Designing a minibinder for an NTP transferase domain-containing protein from Qipengyuania

Target sequence: MVLVLAGGDGRRIGGGKPLRKLAGQTLLDHALRMARRWSDGRTIVAGTRHDGGDHDDAVFVEDAGGMGGPLAGLAAGLLGAAQSGAETLLVIPVDAPFLPHDLCDRLRERLDTDASAACALAHSNGRDHPTCSLWQVAEAQAGVESVKAGKNHSLMRLAETVGCVRVEWPTGDEIDPFFNINSAEDLAIAGKMFDQS

Starting minibinder: MKFELLEEKLGKNVKKLKQVYVDIGDTFYRAAIVESGDDYYLVIKYVMNKKNPEAFSPKMFRFKISKEDAEKLVKNPELQKEVVKEILSQ

Here is the predicted structure of the unmutated complex.
Amino acid sequence: MVLVLAGGDGRRIGGGKPLRKLAGQTLLDHALRMARRWSDGRTIVAGTRHDGGDHDDAVFVEDAGGMGGPLAGLAAGLLGAAQSGAETLLVIPVDAPFLPHDLCDRLRERLDTDASAACALAHSNGRDHPTCSLWQVAEAQAGVESVKAGKNHSLMRLAETVGCVRVEWPTGDEIDPFFNINSAEDLAIAGKMFDQS
Amino acid sequence: MKFELLEEKLGKNVKKLKQVYVDIGDTFYRAAIVESGDDYYLVIKYVMNKKNPEAFSPKMFRFKISKEDAEKLVKNPELQKEVVKEILSQ
């Protein structure tokens, strides 16, 4: 099962980030296409309204209350995953349209070869990408109850709480596949990256 | 089944063969059958206590088991839960 985190209003990109277009398709459309690589069923979308194109393979959910930021979207996605009987949940952001094809396989392998961790997250160029991550649903739900009672509602805090492992994508001189679109400048850069493919 | 409690940590890069979740009173656990080299283990992770969720501090208990017992527990997740309950009730 896959969760797309589509939260935020995208003020630096002029609002409506999930509906912004890259090469004729919305960022949400790109995210859902990537999610189909890794999902054997439905994809959960958190933090955006259900308007736009036909998304018959997506279930749109509202962010969970009582917490902020991406944690609210993850908590809503974990609830949906648990209700569907999924043991694990792959999380991807709407703002990274070039995610590597082996994302799920490498995160899953790392999680399955560690006796303790309940989260595997992507790492590249010295940075953790907690929005590109695989979670044990039951343990992540328990961890949300602990984290939401505190002051730090970050995905990294949850990952540390339940135990996490990192998976490295070496990029060298290549463009980082975890490149995020946060501004109009980033969208223009992403357009050039897409044209080169 | 015979269970040998280990105080040493398992090495990295083990293989989780089957996992289950068990509630015992107010405490939530994850149990997994783990292969490490030619050996097999029942690994029990303390996840949380529902009365004190803010003090989330996972602890691990490790028991060496035979290959035969590991295969039996992998095939029968409900038996694995029962075994875990018996171990933790002592």

Every structure and binding effect described here is computed, and none has been measured.

Mutant 1. Claim: the K45E, M60Y variant binds better than the parent, meaning the best design so far. Agree or disagree? Prediction: disagree; it binds far worse, and no reliable complex emerges. In the parent, binder Lys45 forms a salt bridge with target Glu139 and hydrogen-bonds to the backbone of target Ser116 and Val162. Binder Met60 rests on target Ala115 and Ser116. Glutamate at 45 would put like charges together, a plausible cause, though the bulkier tyrosine may contribute.

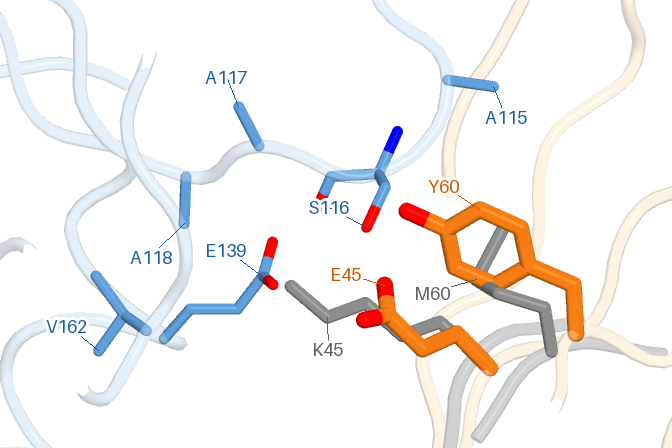
K45E and M60Y on the parent's pose near target Ala115, Ser116, Glu139 and Val162, with old side chains gray, new ones orange and target residues blue. These views use one predicted model apiece and draw its polar contacts as dashes; the discussion ignores those that don't recur across predictions.

Mutant 2. Do Y21Q and F56V improve binding? Prediction: no, they make it much worse, leaving the binding mode uncertain. Binder Tyr21 lies against target Ala138 and Glu139 and hydrogen-bonds to the latter. Binder Phe56, in a loop, covers target Ala142, Gly143, Ser146, Thr161 and Val162. Losing both rings probably leaves too little surface buried.

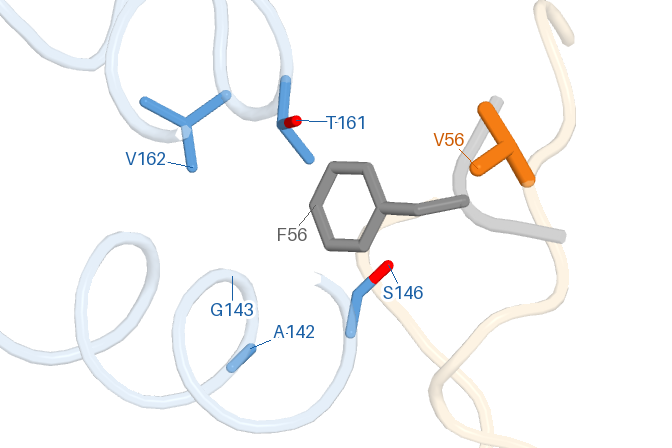
F56V on the parent's pose, with target Ala142, Gly143, Ser146, Thr161 and Val162.

Mutant 3. Is binding worse or better with K45R and E54Y? Prediction: far worse, with no dependable placement on the target. Arginine keeps the charge of binder Lys45, but its broad tip may not fit between target Ser116, Glu139 and Val162. The tyrosine, replacing a loop glutamate that touches target Ala149, could also be responsible.

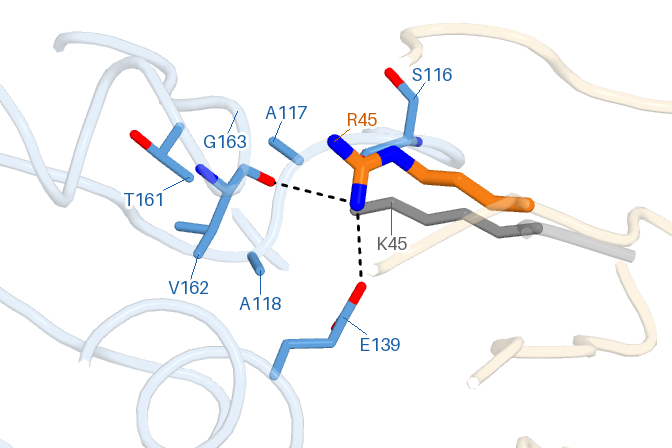
K45R beside target Ser116, Glu139 and Val162.

Mutant 4. With F28L and R30Y, would you call the result a stronger or weaker binder? Prediction: much weaker, and no convincing complex forms. On the binder's second strand, Phe28 contacts target Ala138 and Ala142, while Arg30 pairs with target Glu139 and hydrogen-bonds to the backbone of target Ala115 and Ala117. Tyrosine cannot supply that charge or network, and leucine offers less surface than phenylalanine.

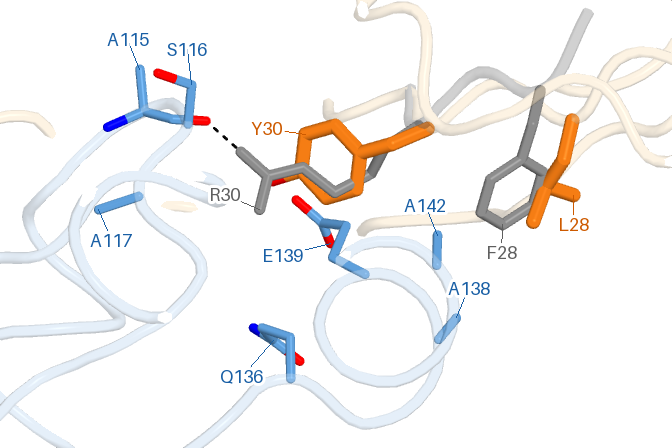
R30Y and F28L near target Ala115, Ala117, Ala138, Glu139 and Ala142.

Mutant 5. Do Y21N and M48L hurt binding? Prediction: yes, severely; the binder finds no well-defined position. Asparagine is probably too short to reproduce binder Tyr21's hydrogen bond to target Glu139. Branched leucine may also fit target Ala142 less well than flexible Met48 does.

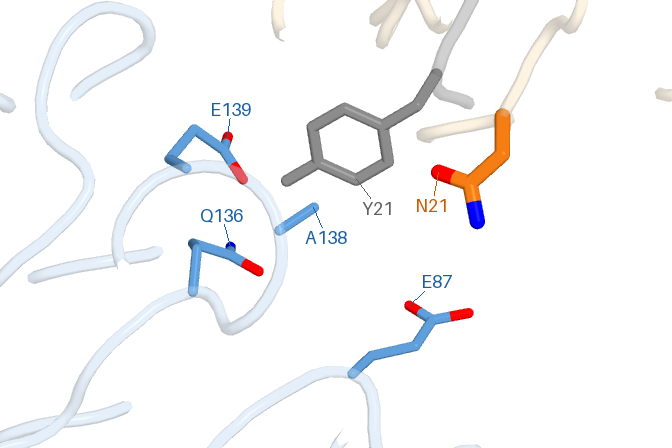
Y21N facing target Gln136, Ala138 and Glu139.

Mutant 6. Rate V47E with F56I as positive, negative or null for affinity. Prediction: strongly negative, most likely, with no trustworthy complex. Binder Val47, on the third strand, lies against target Glu139, so a glutamate there invites repulsion. Isoleucine also removes the flat ring at binder position 56, and the two effects cannot be separated.

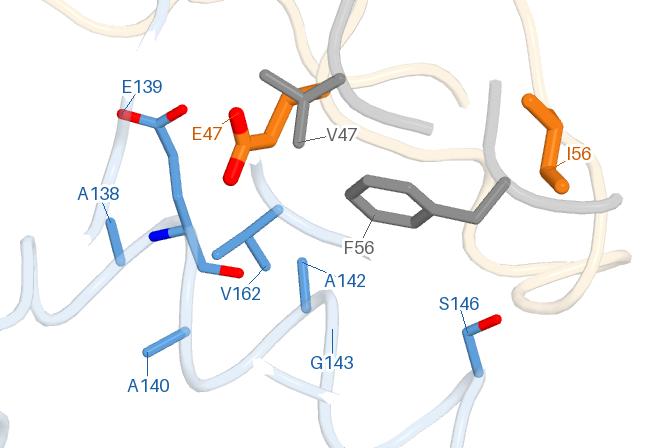
F56I and V47E on the parent's pose, near target Glu139, Ala142, Gly143 and Val162.

Mutant 7. Claim: the K16R, F56L variant binds better than the parent. Agree or disagree? Prediction: disagree; it is about equal. Binder Arg16 keeps the backbone pairing that lysine makes with target Asp112 and adds hydrogen bonds to the backbone of target Leu111, Asp114 and Ala117. Binder Leu56 gives up the ring's contacts and only grazes target Ser146. Gain and loss may cancel, and the parent stays.

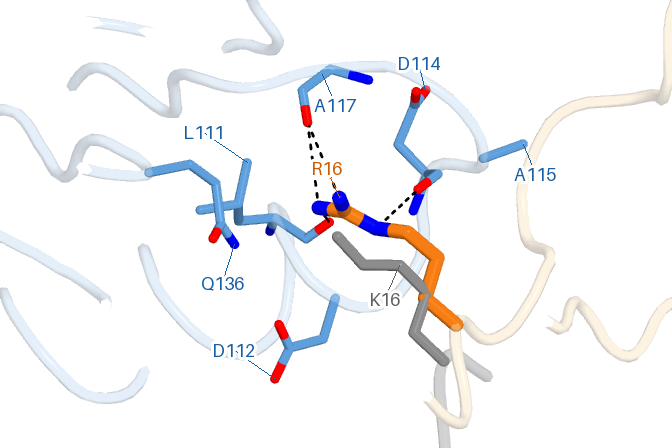
K16R among target Leu111, Asp112, Asp114, Ala115 and Ala117.

Mutant 8. Do K45M and M48L improve binding? Prediction: no, they make it far worse, and the complex cannot be placed with confidence. Methionine resembles binder Lys45 in shape but lacks the amine that engages target Glu139 and the nearby backbone. That loss is a likely cause, although M48L also appears in mutant 5 and remains a suspect.

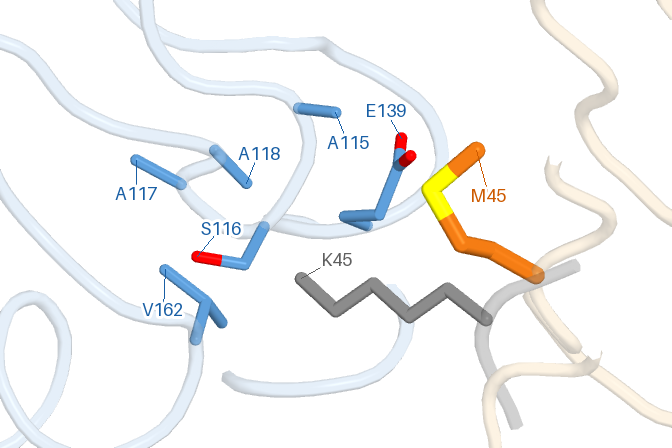
K45M near target Ser116, Glu139 and Val162.

Mutant 9. Is binding worse or better with P53L and E54V? Prediction: neither; it is essentially unchanged, so the parent stays. Binder Leu53 keeps proline's backbone hydrogen bond to target Ser146 and adds contact with target Glu145. Binder Val54 leaves target Ala149, and Phe56 loses touch with target Ala142, Gly143 and Ser146. This loop seems able to trade some contacts for others.

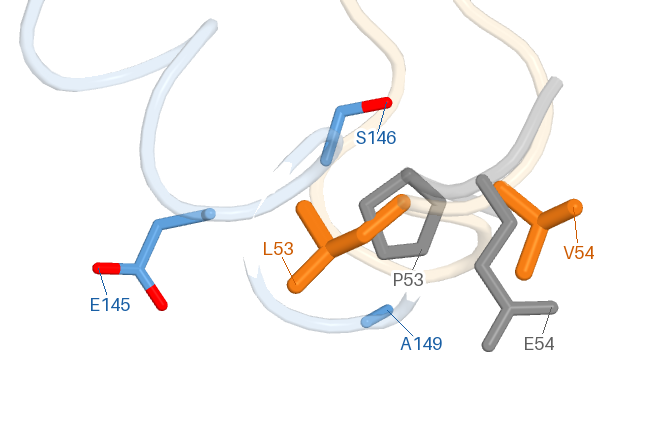
P53L and E54V beside target Glu145, Ser146 and Ala149.

Mutant 10. With K12E and V47I, would you call the result a stronger or weaker binder? Prediction: stronger, and it becomes the parent. Binder Ile47 sits against target Glu139 as valine did, and its extra carbon may fill the space better. Binder position 12 makes no lasting target contact with either residue, though nearby Val14 now touches target Asp114. Neither change can be credited alone.

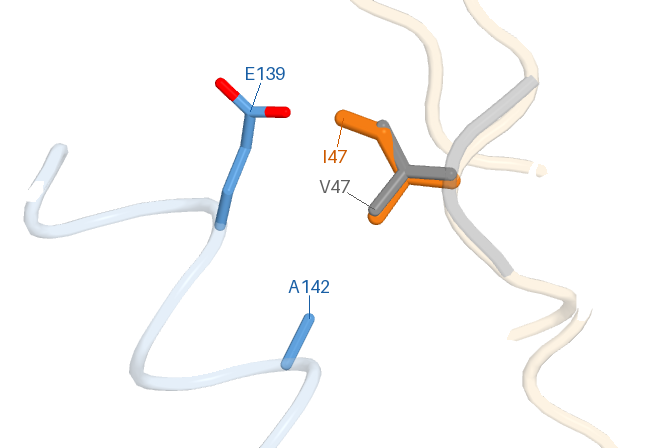
V47I next to target Glu139 and Ala142.

Mutant 11. Do K16H and F56I hurt binding? Prediction: yes, greatly, and no credible binding mode remains. In the parent, binder Lys16 pairs with target Asp112 through the backbone and lies along target Asp112 and Ala115. Histidine is shorter and mostly uncharged, so it is unlikely to offset the loss of Phe56 as arginine may do in mutant 7. Isoleucine may also suit the loop less than leucine.

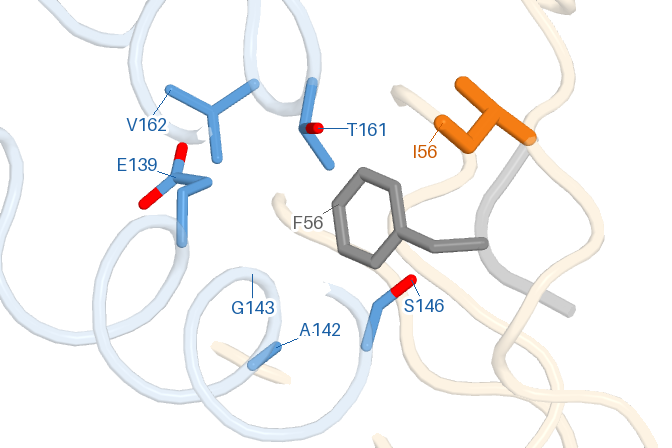
F56I facing target Ala142, Gly143, Thr161 and Val162.

Mutant 12. Rate V22L with P58N as positive, negative or null for affinity. Prediction: positive, most likely, and both changes pass into the new parent. Binder Pro58 only brushes target Thr161, whereas Asn58 hydrogen-bonds to its backbone, while Phe56 loses contact with target Ser146. The new bond is an appealing explanation, but Leu22, with no persistent target contact, could help through the binder's fold.

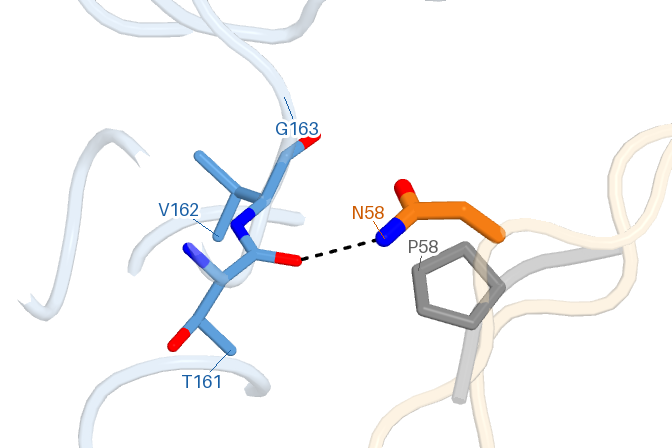
P58N beside target Thr161, Val162 and Gly163.

Mutant 13. Claim: the E54N, F56K variant binds better than the parent. Agree or disagree? Prediction: disagree; it binds worse. Binder Lys56 abandons the patch that phenylalanine covers and comes close to target Arg157, another positive charge. Binder Asn54 loses the backbone hydrogen bond that Glu54 makes to target Ser146. Binder Arg30 also loses part of its network, suggesting that the disturbance spreads beyond the loop.

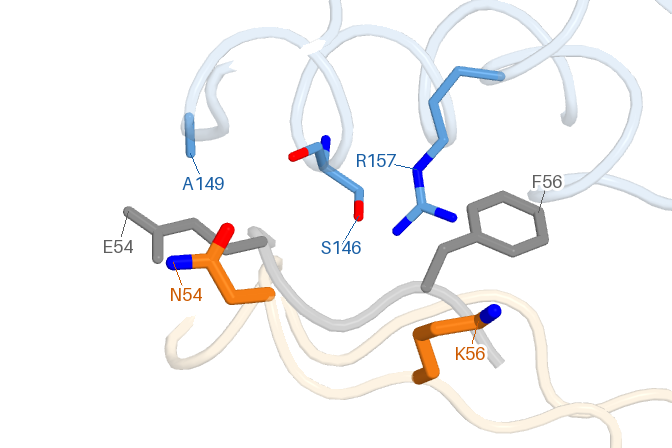
F56K and E54N, with the parent laid onto the new pose, near target Ser146, Ala149 and Arg157.

Mutant 14. Do F28M and E54F improve binding? Prediction: no, they make it worse. Binder Met28 still touches target Ala138, and Phe54 still touches target Ala149. The backbone hydrogen bond to target Ser146 passes from binder position 54 to Pro53. With so much preserved, the contacts do not explain the decline.

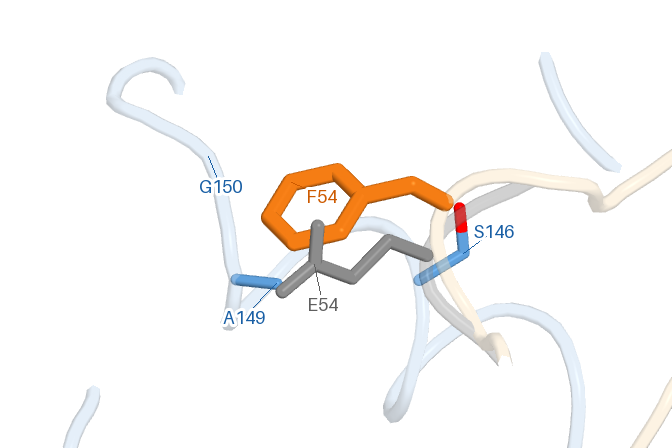
E54F near target Ser146, Ala149 and Gly150.

Mutant 15. Is binding worse or better with M48F and N58P? Prediction: far worse. Restoring proline at binder position 58 removes the hydrogen bond to target Thr161, in keeping with a useful role for asparagine. Yet earlier parents tolerate proline, so the ring at 48 may add to the cost, even though it keeps methionine's contact with target Ala142.

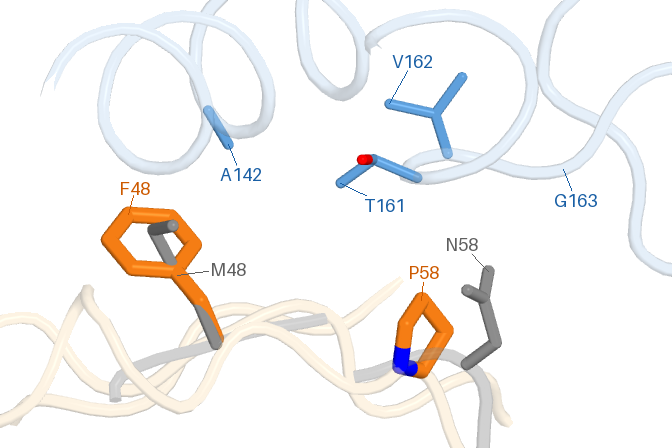
N58P and M48F with target Ala142, Thr161 and Val162.

Mutant 16. With K16F and F28M, would you call the result a stronger or weaker binder? Prediction: much weaker. Binder Phe16 touches target Asp112 and Ala115 but loses the backbone pairing with Asp112. Binder Val14 also loses its backbone bond to target Thr113 and its contacts with target Asp114 and Ala115. The ring seems to pry this edge loose, though Met28, still on target Ala138, may share the blame.

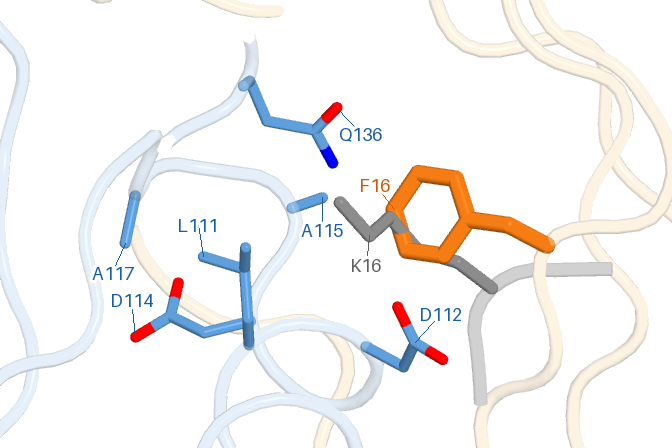
K16F near target Asp112, Asp114 and Ala115.

Mutant 17. Do I24V and F61Y hurt binding? Prediction: no, binding is essentially unchanged, and the parent stays. These binder positions, on the first and fourth strands, make no sustained target contact before or after. Such conservative changes probably leave the interface undisturbed.

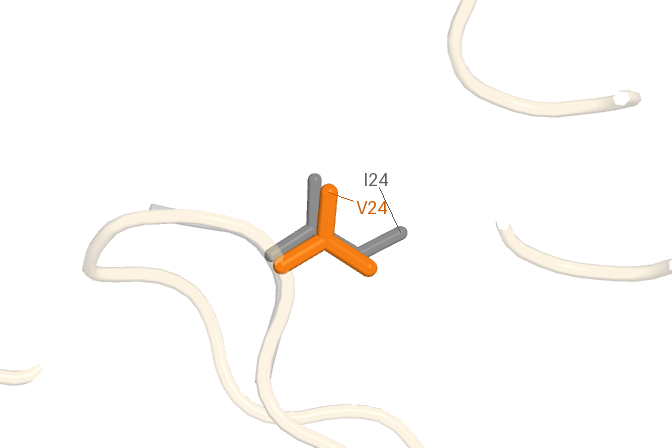
I24V, with no target residue close enough to be drawn.

The best design overall is mutant 12, which carries K12E, V22L, V47I and P58N. It is predicted to bind far better than the start, with a confidently modelled interface.

Final sequence: MKFELLEEKLGENVKKLKQVYLDIGDTFYRAAIVESGDDYYLVIKYIMNKKNPEAFSNKMFRFKISKEDAEKLVKNPELQKEVVKEILSQ

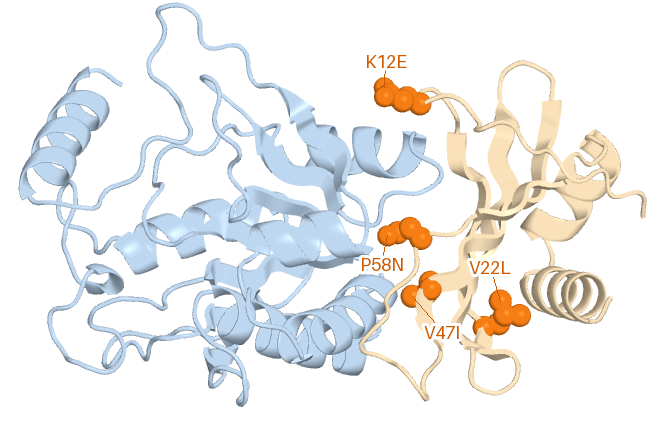
The final complex, with the target pale blue, the binder pale orange and the side chains that differ from the start as orange spheres.

What does this target want from a binder? Because the changes come in pairs, each preference is an inference. The predictions favor surrounding target Glu139 with positive charge from binder Lys45 and Arg30, which also bond to the target's backbone, along with a hydrogen-bonding ring at 21 and a nonpolar isoleucine at 47. Along target Asp112 to Ala115, they favor backbone pairing by binder Val14 and a long, positive lysine or arginine at 16.

Over the small target residues Ala138, Ala142 and Gly143, the predictions favor nonpolar cover from binder Phe28, Met48 and Phe56, with Asn58 reaching the backbone of target Thr161. Binder Gln19 and Met60 complete the interface at target Gln136 and Ser116. Best avoided are acids near target Glu139, any replacement of binder Lys45, rings at 16, 48 or 54, and lysine, valine or isoleucine at 56.